Side-chain replacements in a minibinder against a cupin domain

The target is a cupin type-2 domain-containing protein, and the sequence used here may cover just one domain of it. Its binding site combines strands bearing several hydrophobic side chains with loops that carry many of the polar and charged groups. Every structure and binding effect described here is computed, not measured.

Target sequence: MQPVSLTGLSDQQITEARAASAGRTAATLHGGRDHRRKQVLLTLAAGRELADHDNPGEATLLVLRGRVQLGTAGGSAEIAEGEYLVIPAERHHLVALEDATVLLTVVAR

Starting binder, 72 residues: SIEEEIEDLYFDIFLIVLFAPTEEADRLFADFQRRVRRATRRGDLELALRTSREYLRRAERAYREYERRRRQ

Co-folded model of the target and the binder:
């Protein structure tokens, strides 16, 4: 078995996110059709966002680098490096307040 | 159930668009969300399912085009 360096991936992803027209890049850490639990490492360049969407299942967010804001119609929360959030069931958007890397975990149906 | 299939397709489309970091893919997903919500609000689940299947194919094409561009 081989551990994966999330900080190493984040370093690569920051460069890629800055170059991408949507300001992001992602990599699957765990998933596929045989697994209900999906884990994605997502990096957003500063100021970029994932626009409003519904959770595709039960989801959590861990910030590995930088700072993000998760917003809903009812309010928002800032999540900093080392912090964790259970993503609310309602529609939400995610904004990178600085270059940020997050671990997204989703339990799909 | 038809609702479960629609939810599964939504998840698949969301992930595909996440991995295709282009403004075109983001607009595709926004349009998908608008159309499927409209169909669901009308109670027209068969339309919602057809829409979801169509957008899965479009999302897969967007991802393949993104991947092809990366190799160039």
């Amino acid at each position: 078995m081989q551990p994966v360096s999330l900080t190493g991936l984040s370093d690569q992803q920051i460069t890629e996110a800055r170059a991408a027209s949507a300001g992001r890049t992602a990599a699957t850490l765990h998933g596929g059709r045989d697994h209900r639990r999906k884990q994605v490492l997502l990096t957003l360049a500063a100021g970029r966002e994932l626009a409003d969407h519904d959770n595709p299942g039960e989801a959590t967010l861990l910030v590995l680098r930088g700072r993000v804001q998760l917003g809903t119609a009812g309010g928002s929360a800032e999540i900093a490096e080392g912090e964790y959030l259970v993503i609310p069931a309602e529609r939400h958007h995610l904004v990178a307040l600085e270059d940020a890397t997050v671990l997204l975990t989703v339990v799909a149906r | 159930s038809i609702e479960e299939e629609i939810e599964d397709l939504y998840f698949d489309i969301f992930l595909i668009v996440l991995f295709a970091p282009t403004e075109e893919a983001d607009r595709l997903f926004a349009d998908f969300q608008r159309r499927v919500r409209r169909a669901t609000r009308r109670g027209d689940l068969e339309l919602a399912l057809r829409t979801s299947r169509e957008y899965l194919r479009r999302a897969e094409r967007a991802y393949r085009e993104y991947e092809r561009r990366r190799r160039q």

The binder's first helix lays F11, F14, L18 and F19 against the target. The loop that follows brings P21 to the target segment from A20 to R24, and the second helix adds polar contacts through D26 and Q33. Each round makes a replacement in the working design, meaning the best design so far, and is judged against it. A replacement is carried forward only if it comes out ahead.

1. F14->R is predicted to weaken binding greatly. In the starting design, this first-helix phenylalanine rests against target H53 and P56, whose rings suit an aromatic neighbor. With arginine, the binder cannot be placed reliably on the target, so the likely cost, trading ring packing for a flexible, charged chain, is inferred from the old contacts alone.

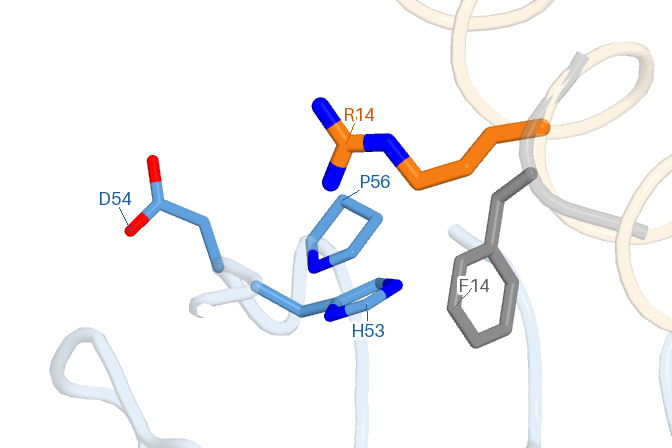
F14->R near target H53, D54 and P56, with the old side chain in gray, the new one in orange and target residues in blue. Throughout, dashed lines are the polar contacts of just the one model drawn; the text follows the consensus of the predictions, so the two can differ.

2. F11->L improves predicted binding and enters the working design. The phenylalanine, on the first helix, touches target K38, P56, V106 and A108, of which leucine keeps P56 and A108. Elsewhere, binder F14 reaches target L104 and binder P21 gains a backbone hydrogen bond to target S21, while binder E4 stops packing against target R109. The smaller side chain may let its neighbors settle more favorably.

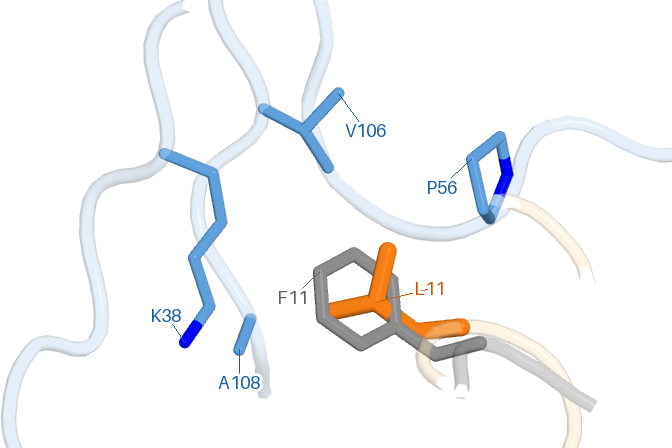
F11->L among target K38, P56, V106 and A108.

3. D26->W underperforms badly in silico. The aspartate, on the second helix, forms a salt bridge with target R24, the arginine that also hydrogen-bonds to the backbone of binder V17 and L18. The variant yields no trustworthy bound structure. Tryptophan removes the complementary charge and adds considerable bulk, and either could be responsible.

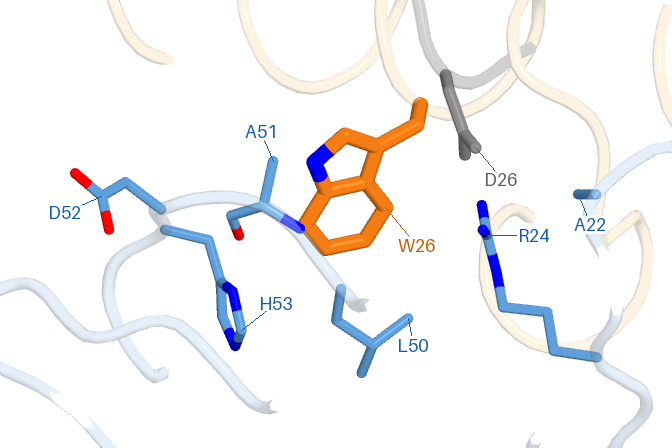
D26->W with nearby target residues, including R24, L50, D52 and H53.

4. L15->K comes out far behind in the prediction. In the working design, this first-helix leucine lies against target K38, a residue whose long hydrocarbon stem can serve as a packing surface. The variant's position on the target is uncertain, but repulsion between neighboring lysines is a plausible problem.

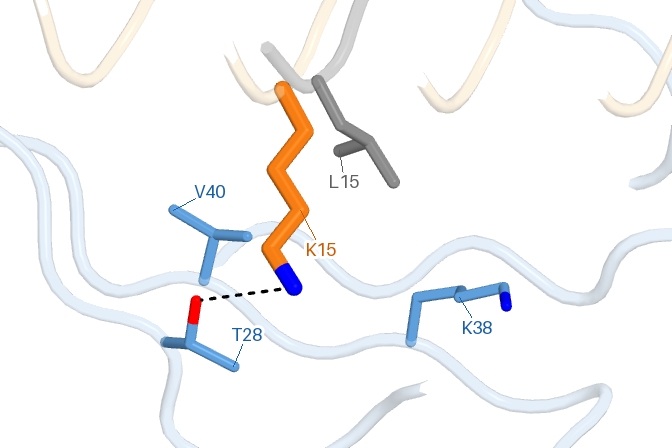
L15->K beside target T28, K38 and V40.

5. With L18->Q, predicted binding is sharply reduced. Near the end of the first helix, L18 nestles against target L42 and L50 while its backbone hydrogen-bonds to target R24. No dependable complex emerges for glutamine. It could in principle make the same backbone bond, which points to its polar amide as a poor partner for the target's leucines.

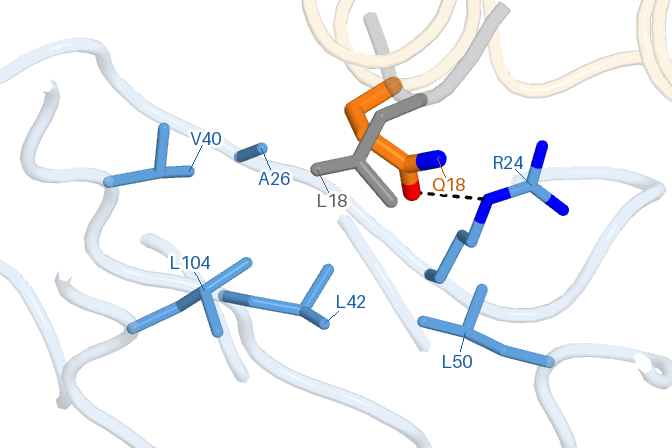
L18->Q and its target surroundings, including R24, L42, L50 and L104.

6. F14->I underperforms by a wide margin in silico. Binder F14 now contacts target L104 as well as H53 and P56, whereas the isoleucine variant has no well-defined placement. Hydrophobicity alone seems insufficient here: a shorter side chain that branches next to the backbone probably cannot cover the same surface as a flat ring.

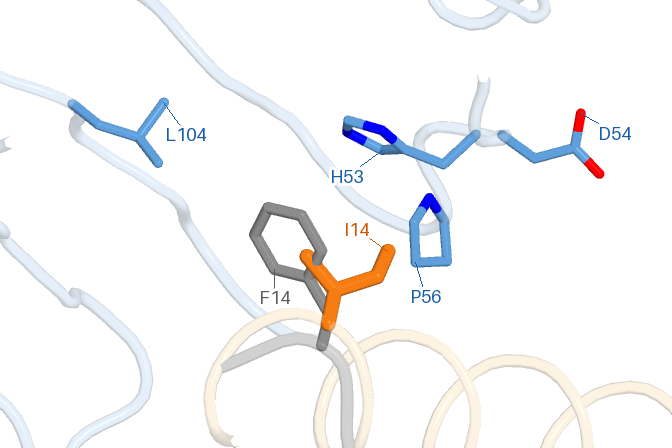
F14->I next to target H53, D54, P56 and L104.

7. P21->K is predicted to weaken binding severely. This loop proline sits against target A20 and R24, and its backbone hydrogen-bonds to target S21 and A22. Lysine leaves the bound arrangement unresolved. Because proline restricts backbone rotation, it may hold the binder's loop in a shape that matches the target's.

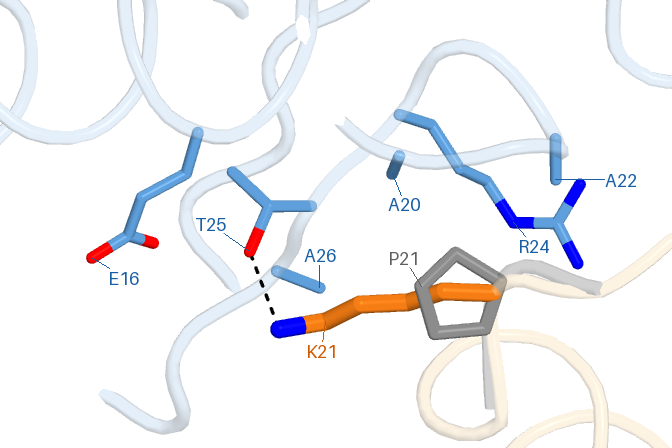
P21->K with target E16, A20, A22, R24, T25 and A26.

8. P21->M also falls far behind in the prediction. Methionine could offer nonpolar contact to target A20 and R24, as proline does, yet the variant finds no convincing fit. Since methionine is neutral, lysine's charge is unlikely to be the whole explanation for the previous round.

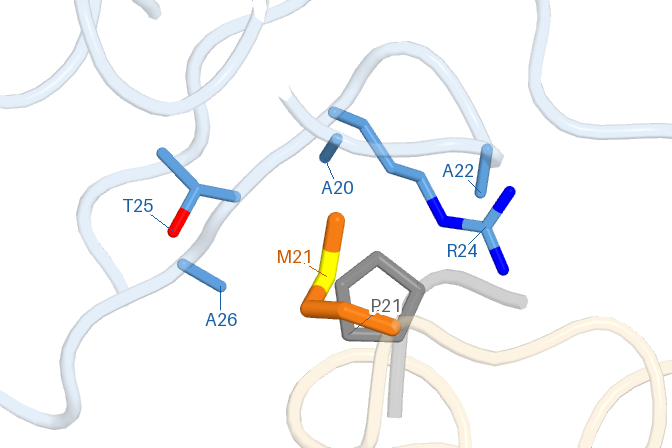
P21->M near target A20, A22, R24, T25 and A26.

9. P21->W greatly reduces predicted binding. Tryptophan has far more surface to offer target A20 and R24 than proline does, but again no reliable complex results. This suggests that compactness and backbone shape matter more at this position than the amount of hydrophobic surface.

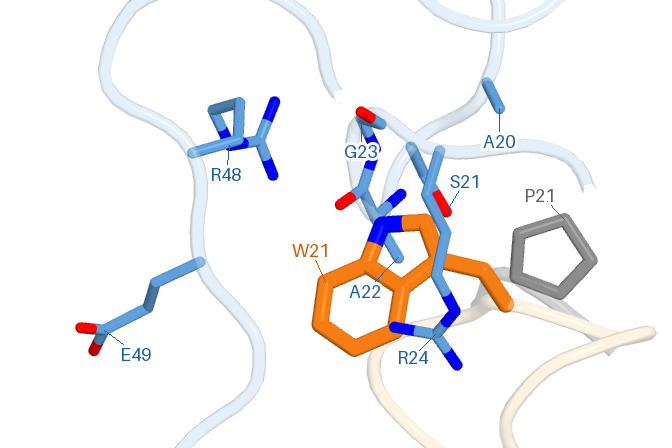
P21->W laid onto the working design's pose, near target residues including A20, S21, A22 and R24.

10. A20->V is predicted to strengthen binding greatly, and the working design takes it on. The binder's loop alanine only grazes target R24, while valine forms a backbone hydrogen bond to it. New packing also appears between binder E4 and target R109, binder L11 and target V106, and binder F29 and target H53. Valine's side chain cannot hydrogen-bond, so its effect is probably indirect, with its branching favoring a loop shape that seats the whole binder better.

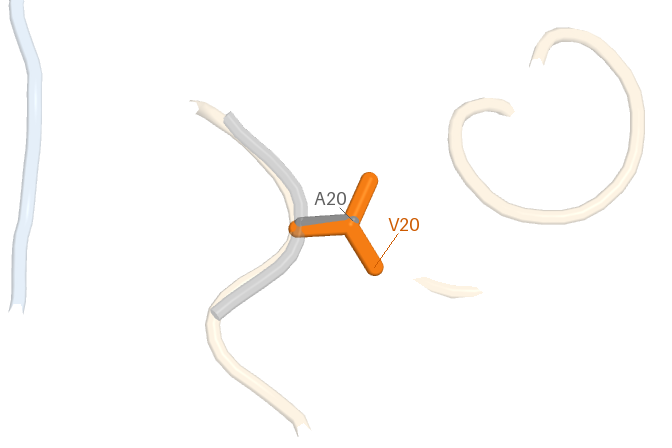
A20->V in the binder, with no target residue close enough to be drawn.

11. Y10->T comes out behind in the prediction. The first-helix tyrosine hydrogen-bonds to the backbone of target D54 and lies against both D54 and P56. Threonine makes no lasting contact with the target. It also carries a hydroxyl, but apparently on too short a side chain to span the gap.

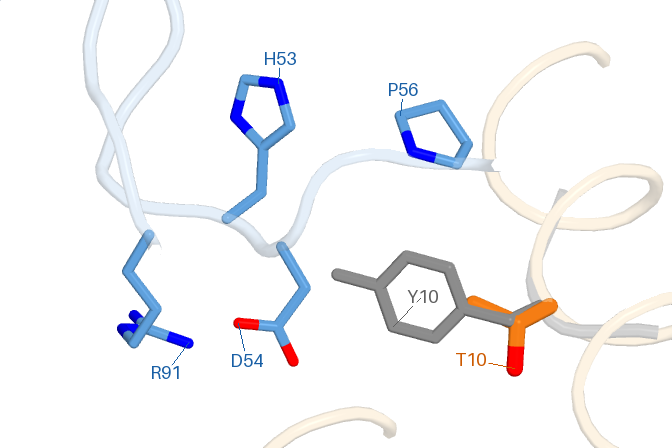
Y10->T with target H53, D54, P56 and R91.

12. After L15->D, predicted binding is much reduced. Aspartate gives up leucine's packing against target K38 and merely brushes target T28 and V40. Binder F19 also loses target V40, and binder F29 loses target H53. A negative charge might seem a natural match for K38, but no salt bridge appears. With both charges faring poorly, the position seems to call for nonpolar packing.

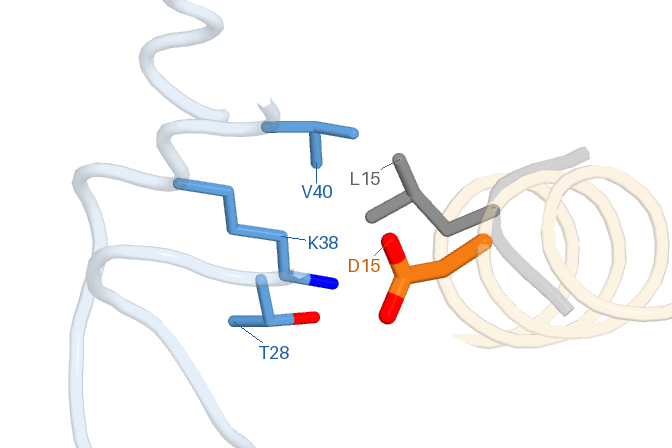
L15->D beside target T28, K38 and V40.

13. F19->H outperforms the working design in silico and is carried forward. At the end of the first helix, phenylalanine covers target A26, A27, T28 and V40. Histidine keeps the packing with A26 and V40 and hydrogen-bonds to both the backbone and the side chain of T28. Binder L11 also picks up target K38, while binder F29 loses target H53. The likely advantage is a ring that still packs while satisfying polar groups on the strand.

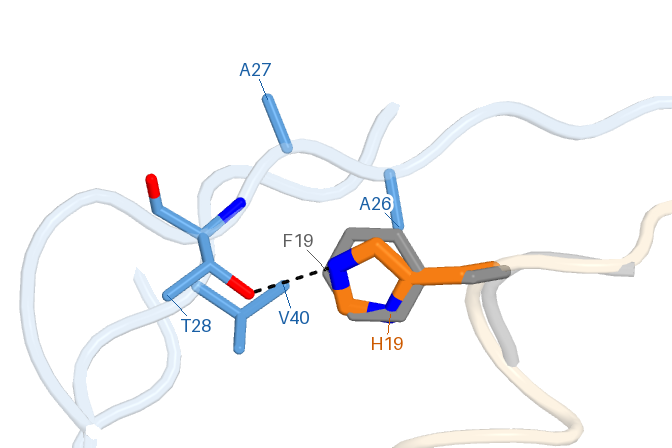
F19->H alongside target A26, A27, T28 and V40.

14. L11->Y lands far behind in the prediction. Leucine contacts target K38, P56, V106 and A108. Tyrosine drops K38, adds packing with target G57, and hydrogen-bonds to target N55 and the G57 backbone. Binder E7 and Q33 gain contacts too, but binder F14 loses target P56 and binder L18 loses target L42. The larger ring may shift the helix, costing hydrophobic packing that the new hydrogen bonds do not repay.

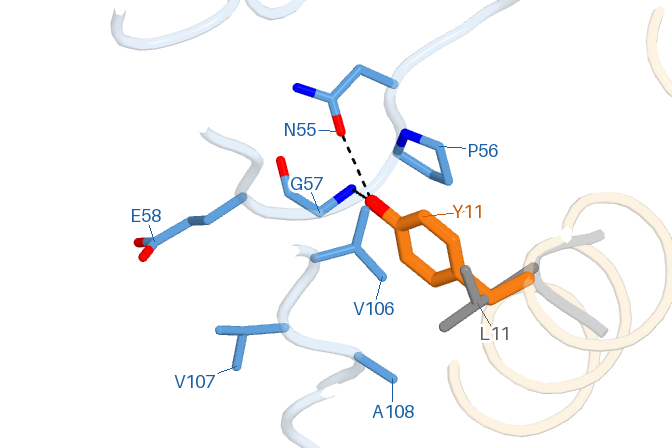
L11->Y amid target residues including N55, P56, G57, V106 and A108.

15. Y10->L is predicted to weaken binding. Leucine only skims target D54 and P56, and it cannot reproduce tyrosine's hydrogen bond to the D54 backbone. Binder Q33 gains a bond to that backbone, evidently without making up the difference. Together with round 11, this suggests that the position benefits from reach and a polar tip combined.

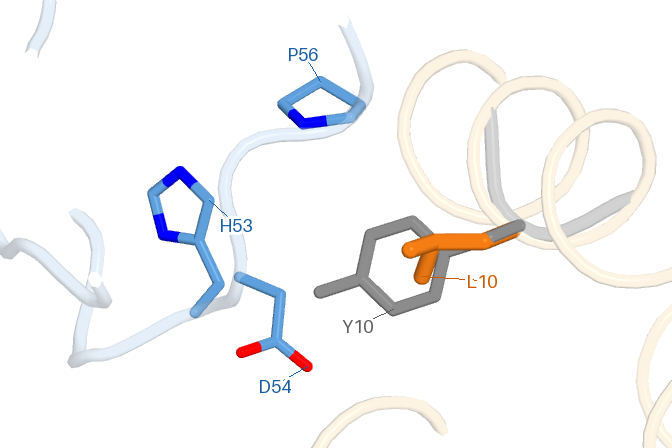
Y10->L near target H53, D54 and P56.

16. L11->F, a return to the starting residue, underperforms in silico. Phenylalanine touches the same target residues as leucine: K38, P56, V106 and A108. The difference lies with its neighbors, as binder Y10 loses target P56 and binder F14 loses target P56 and L104. In line with rounds 2 and 14, an aromatic ring here appears to interfere with nearby packing.

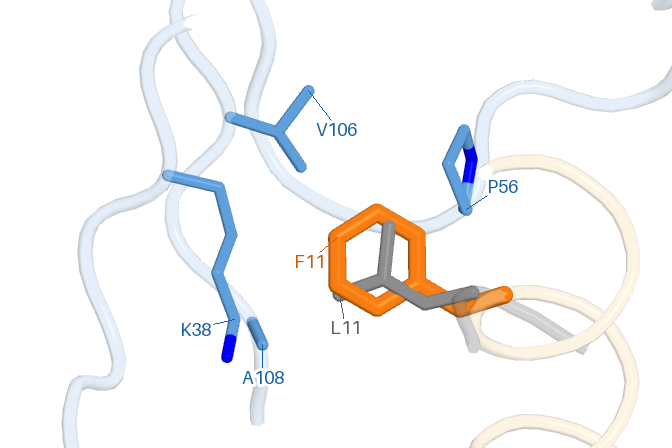
L11->F among target K38, P56, V106 and A108.

17. F14->K reduces predicted binding. Lysine stays against target H53 and hydrogen-bonds to it, but lacks phenylalanine's contacts with target P56 and L104. Binder L11 also loses P56, while binder F29 regains H53. As with arginine and isoleucine, the loss of the broad aromatic face is the likely cost.

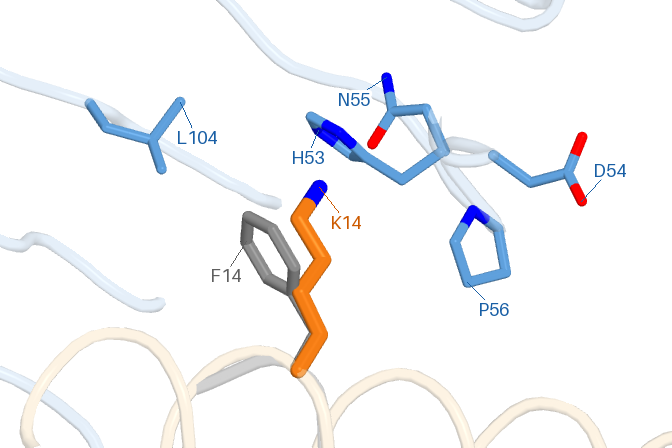
F14->K with target H53, D54, N55, P56 and L104.

18. P21->K, now made in a working design that includes V20 and H19, comes out far behind in the prediction. Lysine keeps the packing with target A20 and the backbone bond to target A22, forms a salt bridge with target E16, and both touches and hydrogen-bonds to target T25. Binder L18, E23 and F29 gain contacts as well. However, proline's packing against target R24 disappears, and binder F14 loses target P56 and L104. The added contacts seem to come at the expense of a more valuable fit.

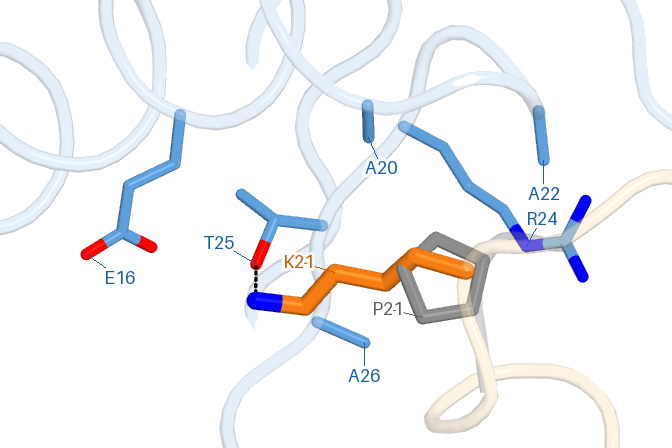
P21->K near target E16, A20, A22, R24, T25 and A26.

The best design overall is the one from round 13, carrying F11->L + A20->V + F19->H. It far outperforms the starting binder in silico, and its interface is predicted with confidence.

Final binder: SIEEEIEDLYLDIFLIVLHVPTEEADRLFADFQRRVRRATRRGDLELALRTSREYLRRAERAYREYERRRRQ

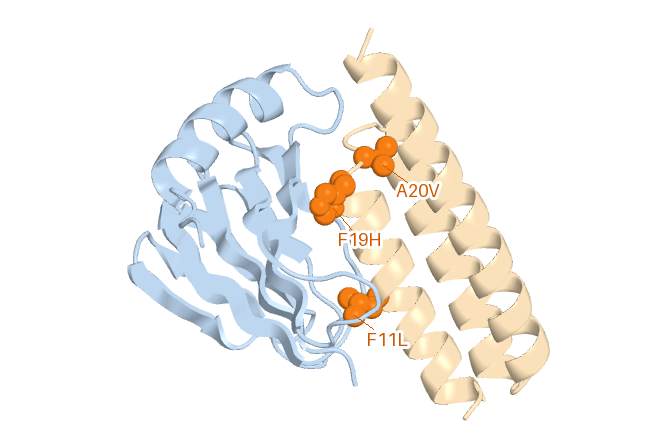
The whole final complex, with the target in pale blue, the binder in pale orange and the side chains that differ from the start as orange spheres.

Against this target, the predictions favor a first helix with closely fitted nonpolar side chains. Binder position 14 does best with phenylalanine against target H53, P56 and L104. Leucine is preferred at binder position 11, beside target P56, V106 and A108, at position 15, against target K38, and at position 18, against target L42 and L50. Rings that can hydrogen-bond flank this group, with binder Y10 reaching the backbone of target D54 and binder H19 pairing with target T28.

Around target R24, the predictions favor valine at binder position 20 and proline at 21, probably for the loop shape they support, and aspartate at 26 for its salt bridge. The final model also pairs binder D8 with target R109, binder Q33 with target D52, H53 and R91, and binder R37 with target D54, though no round tests those positions.

The predictions disfavor an aromatic ring at binder position 11, charged side chains at 14 or 15, a polar one at 18, shorter ones at 10 or 14, and the loss of P21 or D26. They also argue against judging a replacement by its new contacts alone: added hydrogen bonds accompany better predicted binding when the packing of binder F14 and L18 stays intact, and do not rescue the variants that disturb it.